The starting design is a nanobody that lies against Vibrio cholerae UPF0157 protein VC_A0354 mainly through CDR3. Nothing here is measured: every structure and outcome is a prediction.

Target: MSRGGFGGLCLGLVVMRCQPLRRALCLLGDNMQFYKADEYQASCENLYRKYELEIAALLPDASIEHIGTSSIPNAVSKGDLDILVGVNGKELENAVKLLSTLGFNEKSDTLRTPELCMLENSSGEDVAFQVVANGSEFEFFVGFRDKLRKNPELVQRYNELKISCTGWSHEEYRRKKSAFIERVLGQA

Starting nanobody: QLQLVESGGGLVQAGGSMRLSCAASGSISNYAMGWHRQAPGKQRELVAAIGRRSTSYDDSVKGRFTISRDNTKNTVYLQMNSLKVEDTAVYYCARFFPPAGPTIYWGQGTQVTVSS

This is the structural model for those sequences.
């Protein structure tokens, strides 16, 4: 039964991170699908290394980190890539301008400050840059990654949460994801 | 689920002032908060944001608008002075949590109409 696919936007544009044999299909394209680590992480790592070089060419003094779920061993993911670009706060606006030449634009409905700018790929590739001022509160992206890298039990809990959201909308998944990240970062 | 409820909008003459409030049903202490606005036929745009110790403003409102927060009341405010017709919009409160990506916590909006 394929009747639920009306107006289905094909989020399967993640084909660039998934195996090439899987075509994006717009049926229920707003619904969450997750991949096991061995299905996507090698391709995310290759893509990270490509962008790492391109960013370093534009911003030789930047700190460049693979962050997000794709940087955490054994983590289940929708296959997206997040890259942290840490710069001197005085240089953040110039960094955003230079990174836009790679085909990245400021992401809608996100926090934007002099110390934080989130960029997304304009070509449909599921890649985002988190441009942060060094020493700012926004370095917590690294903190989350490092906590999960050190705690396989926490990764399993995160994986179970994601799998339980299979077939959910992006908005509902983001609520669950947000609550989990909040708990990890706020624990005393 | 977290609820955000805006109030304080209405009709005001150009040059006037208005204060918006956003009451949250849960704690906002550890989050950046902000105000967006959407004029008819336009995309929603960030107007002002407030973190723990910092604020930021869109260039079009700098010097005229002031964002503030009272964490004990779980409330965020937007003081709008020297209002212009161009400030006419629905104003939305938002709670941000950058590690989770784009925000999903929006208020229902409050209309601000600035007449000439």
């Amino acid at each position: 039964m394929s009747r639920g696919g009306f107006g289905g936007l094909c989020l399967g544009l993640v084909v660039m991170r998934c195996q090439p044999l899987r075509r994006a299909l717009c049926l229920l394209g707003d619904n969450m699908q997750f991949y096991k680590a061995d299905e996507y992480q090698a391709s995310c790592e290759n893509l990270y290394r490509k962008y790492e070089l391109e960013i370093a060419a534009l911003l030789p003094d930047a700190s460049i980190e693979h962050i997000g779920t794709s940087s955490i061993p054994n983590a289940v993911s929708k296959g997206d890539l997040d890259i942290l670009v840490g710069v001197n706060g005085k240089e953040l606006e110039n960094a955003v301008k230079l990174l836009s030449t790679l085909g990245f634009n400021e992401k809608s409905d996100t926090l934007r400050t002099p110390e934080l700018c989130m960029l997304e790929n304009s070509s449909g590739e599921d890649v985002a840059f988190q441009v942060v001022a060094n020493g700012s509160e926004f370095e917590f992206f690294v903190g989350f990654r490092d906590k999960l890298r050190k705690n396989p039990e926490l990764v399993q809990r995160y994986n179970e949460l994601k799998i339980s959201c299979t077939g959910w909308s992006h908005e509902e998944y983001r609520r669950k994801k947000s609550a989990f990240i909040e708990r990890v970062l706020g624990q005393a | 689920q977290l609820q955000l409820v805006e109030s304080g909008g209405g009709l005001v003459q150009a040059g006037g002032s208005m204060r918006l409030s956003c009451a949250a049903s849960g704690s906002i202490s550890n989050y950046a908060m902000g105000w967006h606005r959407q004029a008819p036929g336009k995309q929603r745009e960030l107007v002002a944001a407030i973190g723990r110790r910092s604020t930021s403003y869109d260039d079009s409102v700098k010097g005229r608008f002031t964002i503030s927060r009272d964490n004990t009341k779980n409330t965020v405010y937007l003081q709008m002075n020297s209002l212009k017709v161009e400030d006419t919009a629905v104003y939305y409160c938002a709670r941000f949590f950058p590690p989770a990506g784009p925000t999903i916590y929006w208020g229902q909006g409050t209309q601000v109409t600035v007449s000439s």

Numbering is sequential along each chain, and residues are the binder's unless marked as the target's. Pro98 sits in a hydrophobic patch formed by target Leu111, Leu116, Met118, Phe140 and Phe141. Its neighbours reach the target loop around Asp109 and the target helix carrying Arg174 and Glu182. Each mutant is compared with the template, the best design so far.

Pro98Leu/Ile104Asp changes that proline and an isoleucine resting on target Arg174 and Arg175. It ties with the template in silico and is set aside. The pose shifts, putting Leu98 against target Ser178, Ile181 and Glu182, apparently an even trade of patch for helix.

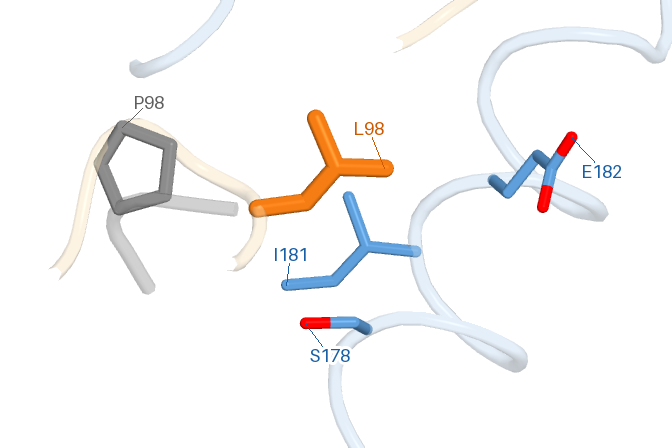
Pro98Leu near target Ser178, Ile181 and Glu182, with the overlaid old side chain gray, the new one orange and target residues blue. These views use one predicted model apiece and draw its polar contacts as dashes; only those that persist from model to model count as bonds in the text.

Phe97Asp/Ala100Lys/Ile104Asp charges residues facing the target helix at Ile181 and Glu182, at Ser178, and at the arginines, respectively. It underperforms badly in silico. No reliable pose emerges, so contacts cannot explain the loss.

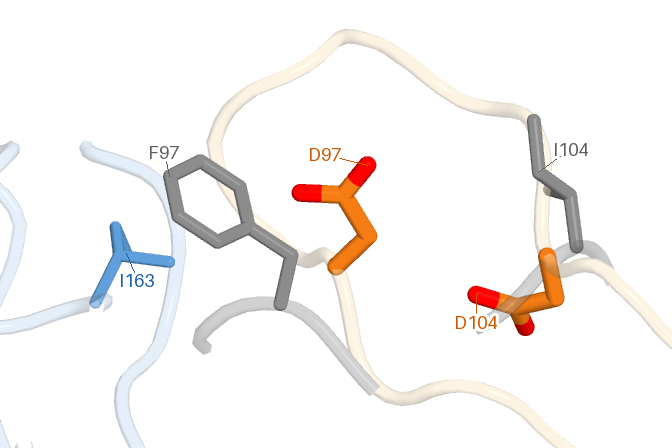
Phe97Asp and Ile104Asp, overlaid on the template, with target Ile163.

Pro99Gly/Ala100His/Pro102Glu replaces residues touching, in turn, target Phe140, Ser178, and Lys107 with Thr110. This mutant also underperforms heavily, with no dependable pose. Losing both prolines may loosen CDR3.

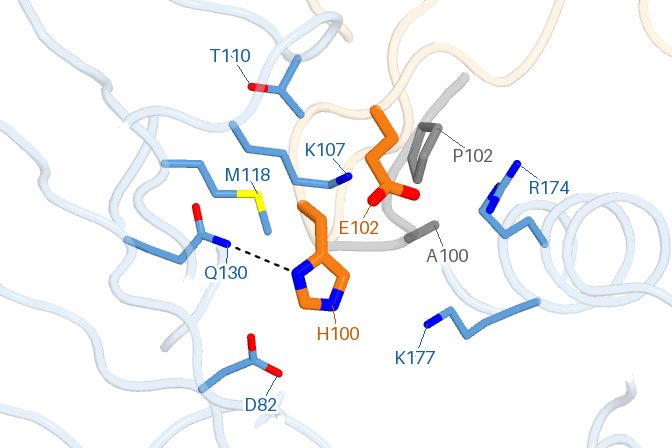
Ala100His and Pro102Glu in overlay, with target Asp82, Lys107, Met118 and Arg174.

Phe97Asp/Pro102Glu/Ile104Asp puts acids where nonpolar residues meet target Ile181, Lys107 and Arg175. It underperforms in silico. Glu102 forms salt bridges with target Lys107 and Arg174, but Asp97 only grazes the helix and Arg95 loses target Glu182, which may outweigh the gain.

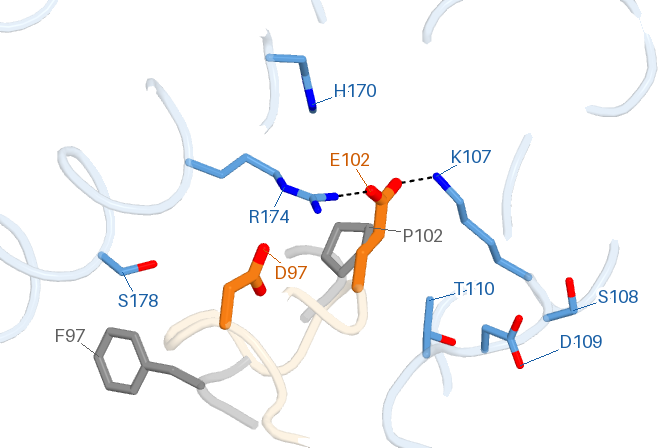
Pro102Glu and Phe97Asp with target Lys107, Arg174 and Ser178.

Ala32Gly/Pro99Gly/Pro102Leu alters a CDR1 contact with target Leu111 and the prolines on target Phe140 and Thr110. It underperforms by a wide margin and cannot be placed with confidence. Added flexibility is again a possible cause.

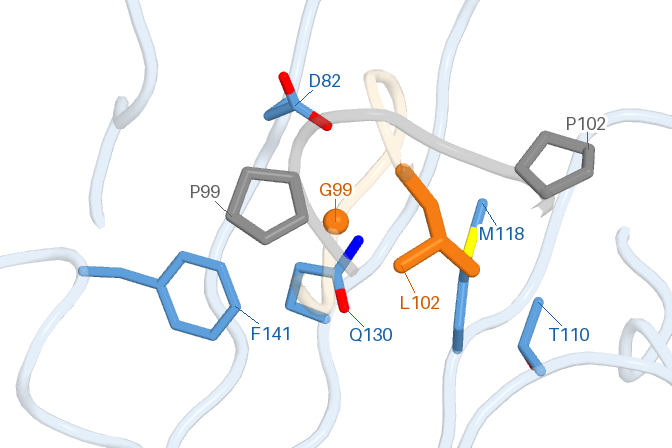
Pro99Gly and Pro102Leu in overlay, with target Thr110, Met118 and Phe141.

Arg52Asn/Arg95Lys/Phe96Asp swaps arginines paired with target Glu137 and Glu182, and a ring lying on target Thr110 and Leu111. The result is level in silico, so the template stays. In a shifted pose, Asp96 pairs with target Arg174, perhaps offsetting the lost arginine bridges.

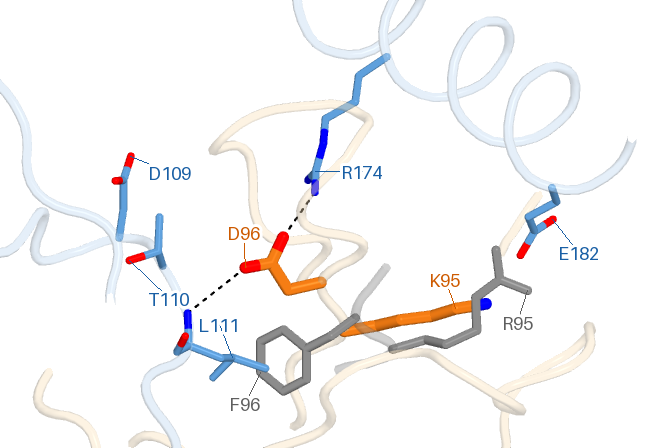
Phe96Asp and Arg95Lys with target Leu111, Arg174 and Glu182.

Phe97Glu/Pro98Leu/Pro102Glu changes the ring on target Ile181, the proline in the patch and the proline on target Lys107. It strongly outperforms in silico and becomes the template. The binder repositions: Glu97 hydrogen-bonds to target Ser178, Leu98 nestles against target Phe140 and Ile181, and Glu102 pairs with target Arg174. Leu98 and Glu102 each appear in earlier mutants that bring no gain, so the combination probably matters, perhaps through a better fit to the helix.

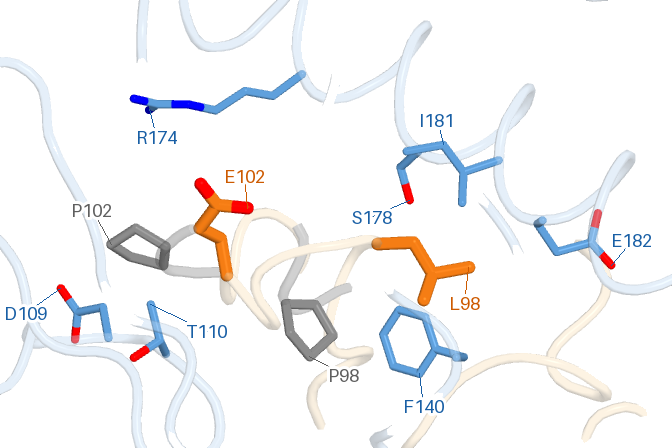
Pro98Leu and Pro102Glu in overlay, with target Phe140, Arg174, Ser178 and Ile181.

In Thr55Ile/Gly101Phe/Thr103Val, neither threonine has a steady contact, and the glycine just skims the target loop. The mutant outperforms the template and replaces it. Phe101 fills the patch at target Leu111, Leu116, Phe138, Phe140 and Phe141, while the backbones of Phe101 and Val103 bond to those of target Leu111 and Asp109. Ile55 finds no steady partner. Burying the ring likely helps, though that change is not isolated.

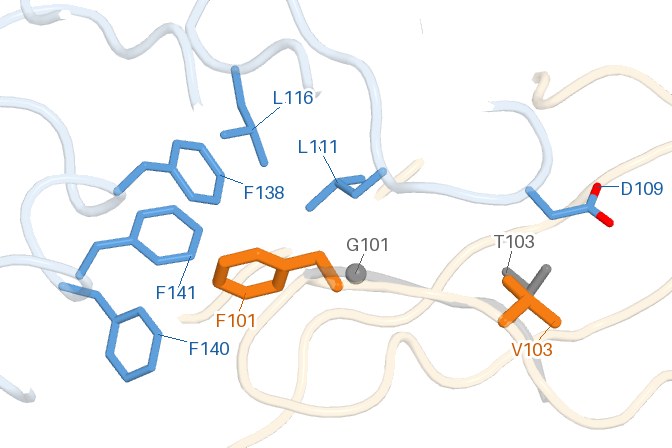
Gly101Phe and Thr103Val with target Asp109, Leu111, Leu116, Phe138, Phe140 and Phe141.

Pro99Gly/Ala100Lys/Ile104Asp changes residues now on target Phe140, Met118 and the helix arginines. It matches the template in silico and is not kept. Lys100 bridges to target Asp80 and Asp82, but Gly99 hardly makes contact and CDR2 loses backbone bonds to target Glu137, so the effects may cancel.

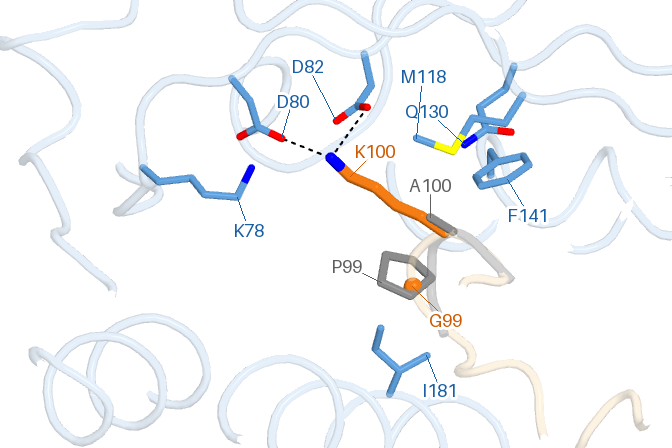
Ala100Lys and Pro99Gly with target Lys78, Asp80, Asp82 and Ile181.

Arg52Phe/Ser56His/Leu98Gln involves contacts with target Glu137, Thr113 and Ile181, respectively. This one underperforms in silico. Phe52 keeps the backbone bond, and His56 and Gln98 both add contacts, so the cause is unclear. A polar amide beside target Phe140 and Ile181 may be costly to bury.

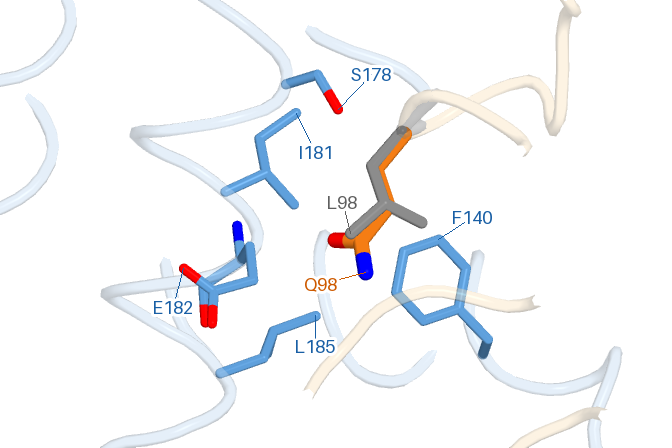
Leu98Gln with target Phe140, Ser178, Ile181 and Glu182.

Tyr31Asn/Phe101Tyr/Ile104Arg changes a ring on target Glu182, the ring in the patch and the isoleucine on the helix. It underperforms the template. Tyr101 keeps the patch contacts but brings a hydroxyl into oily surroundings, and Arg104 sits close to the like charge of target Arg174. Either could hurt.

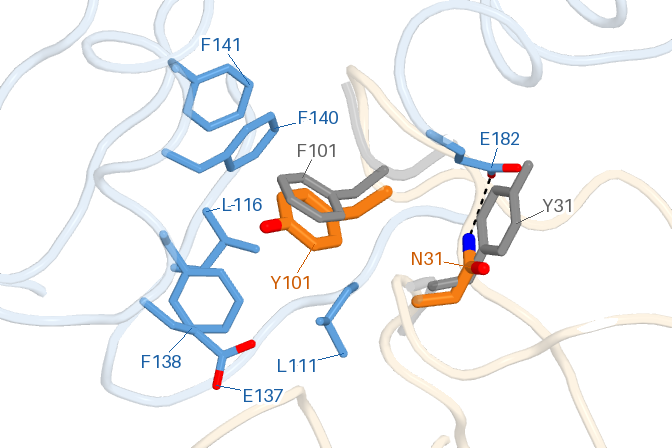
Phe101Tyr and Tyr31Asn with target Leu111, Phe138, Phe140 and Glu182.

Glu97Asp/Ala100Lys shortens the acid on target Ser178 and extends the residue on target Met118. It draws even in silico, leaving the template in place. Lys100 again reaches target Asp80 and Asp82, though near target Lys78. Asp97 takes over target Arg174 from Glu102, which looks more like an exchange than a gain.

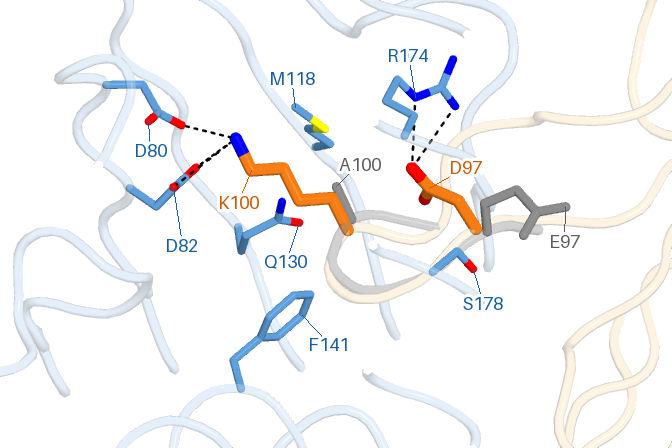
Ala100Lys and Glu97Asp with target Asp80, Asp82, Arg174 and Ser178.

Ser27Arg/Leu98Arg/Ile104Trp replaces a serine with no steady contact and the aliphatic residues on target Ile181 and Arg174. Performance is about unchanged, and the template stands. Arg98 moves to target Leu185 and Trp104 lies on target Arg174, suggesting room for larger side chains along the helix.

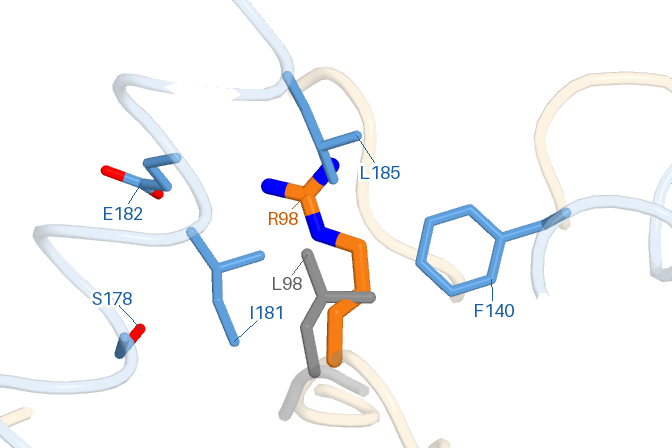
Leu98Arg with target Ile181, Glu182 and Leu185.

Gly51Ala/Ala100Lys changes a glycine brushing target Glu137 and the alanine on target Met118. It slightly outperforms in silico and is carried forward. Ala51 makes little contact, while Lys100 pairs with target Asp80 and Asp82 and still rests on Met118. Those bridges plausibly help, although Glu102 loses its bridge to target Arg174, and Lys100 brings no net gain in other combinations.

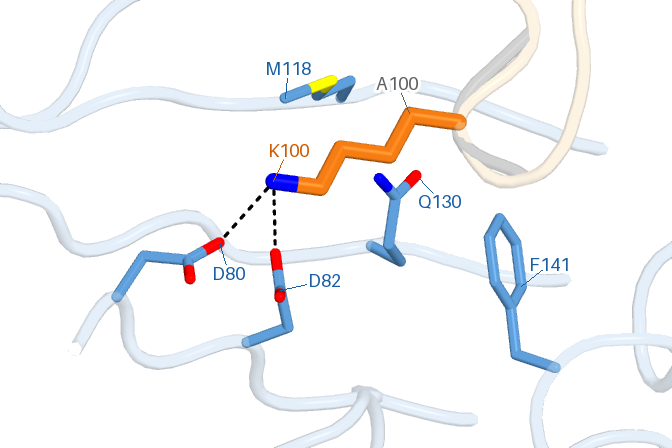
Ala100Lys with target Asp80, Asp82 and Met118.

Lys100Phe/Phe101Gly replaces the lysine on the target aspartates and the ring in the patch. In silico it underperforms severely. Phe100 lies against target Asp82, Gln130 and Phe141, and Gly101 keeps only the backbone bond to target Leu111. A ring one position earlier apparently cannot make up for both the salt bridges and the patch packing.

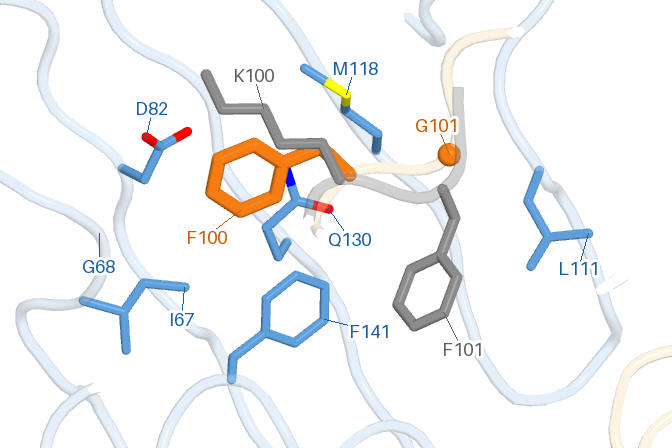
Lys100Phe and Phe101Gly with target Asp82, Leu111, Gln130 and Phe141.

The best design overall is Gly51Ala/Thr55Ile/Phe97Glu/Pro98Leu/Ala100Lys/Gly101Phe/Pro102Glu/Thr103Val. It far outperforms the start in silico, and its interface is predicted with confidence.

Final sequence: QLQLVESGGGLVQAGGSMRLSCAASGSISNYAMGWHRQAPGKQRELVAAIARRSISYDDSVKGRFTISRDNTKNTVYLQMNSLKVEDTAVYYCARFELPKFEVIYWGQGTQVTVSS

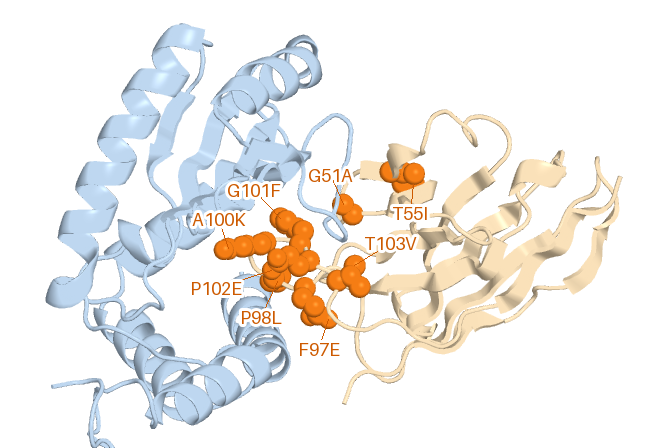
The final complex, with the target pale blue, the binder pale orange and the changed side chains as orange spheres.

The predictions favor a CDR3 that fills the hydrophobic patch while gripping the helix and loop beside it. That means phenylalanine at 101 for the patch, with Leu98 and Pro99 against target Phe140 and Ile181. Around this core they favor Glu97 for target Ser178, Glu102 near target Lys107 and Arg174, and, more tentatively, Lys100 for target Asp80 and Asp82. Backbone bonds hold positions 101 and 103 to the target loop and CDR2 to target Glu137. Position 104 appears fairly tolerant.

The changes to avoid are all inferred from combined mutants: removing or hydroxylating the ring at 101, glutamine at 98, arginine at 104, and replacing the prolines at 99 and 102 together in the starting loop.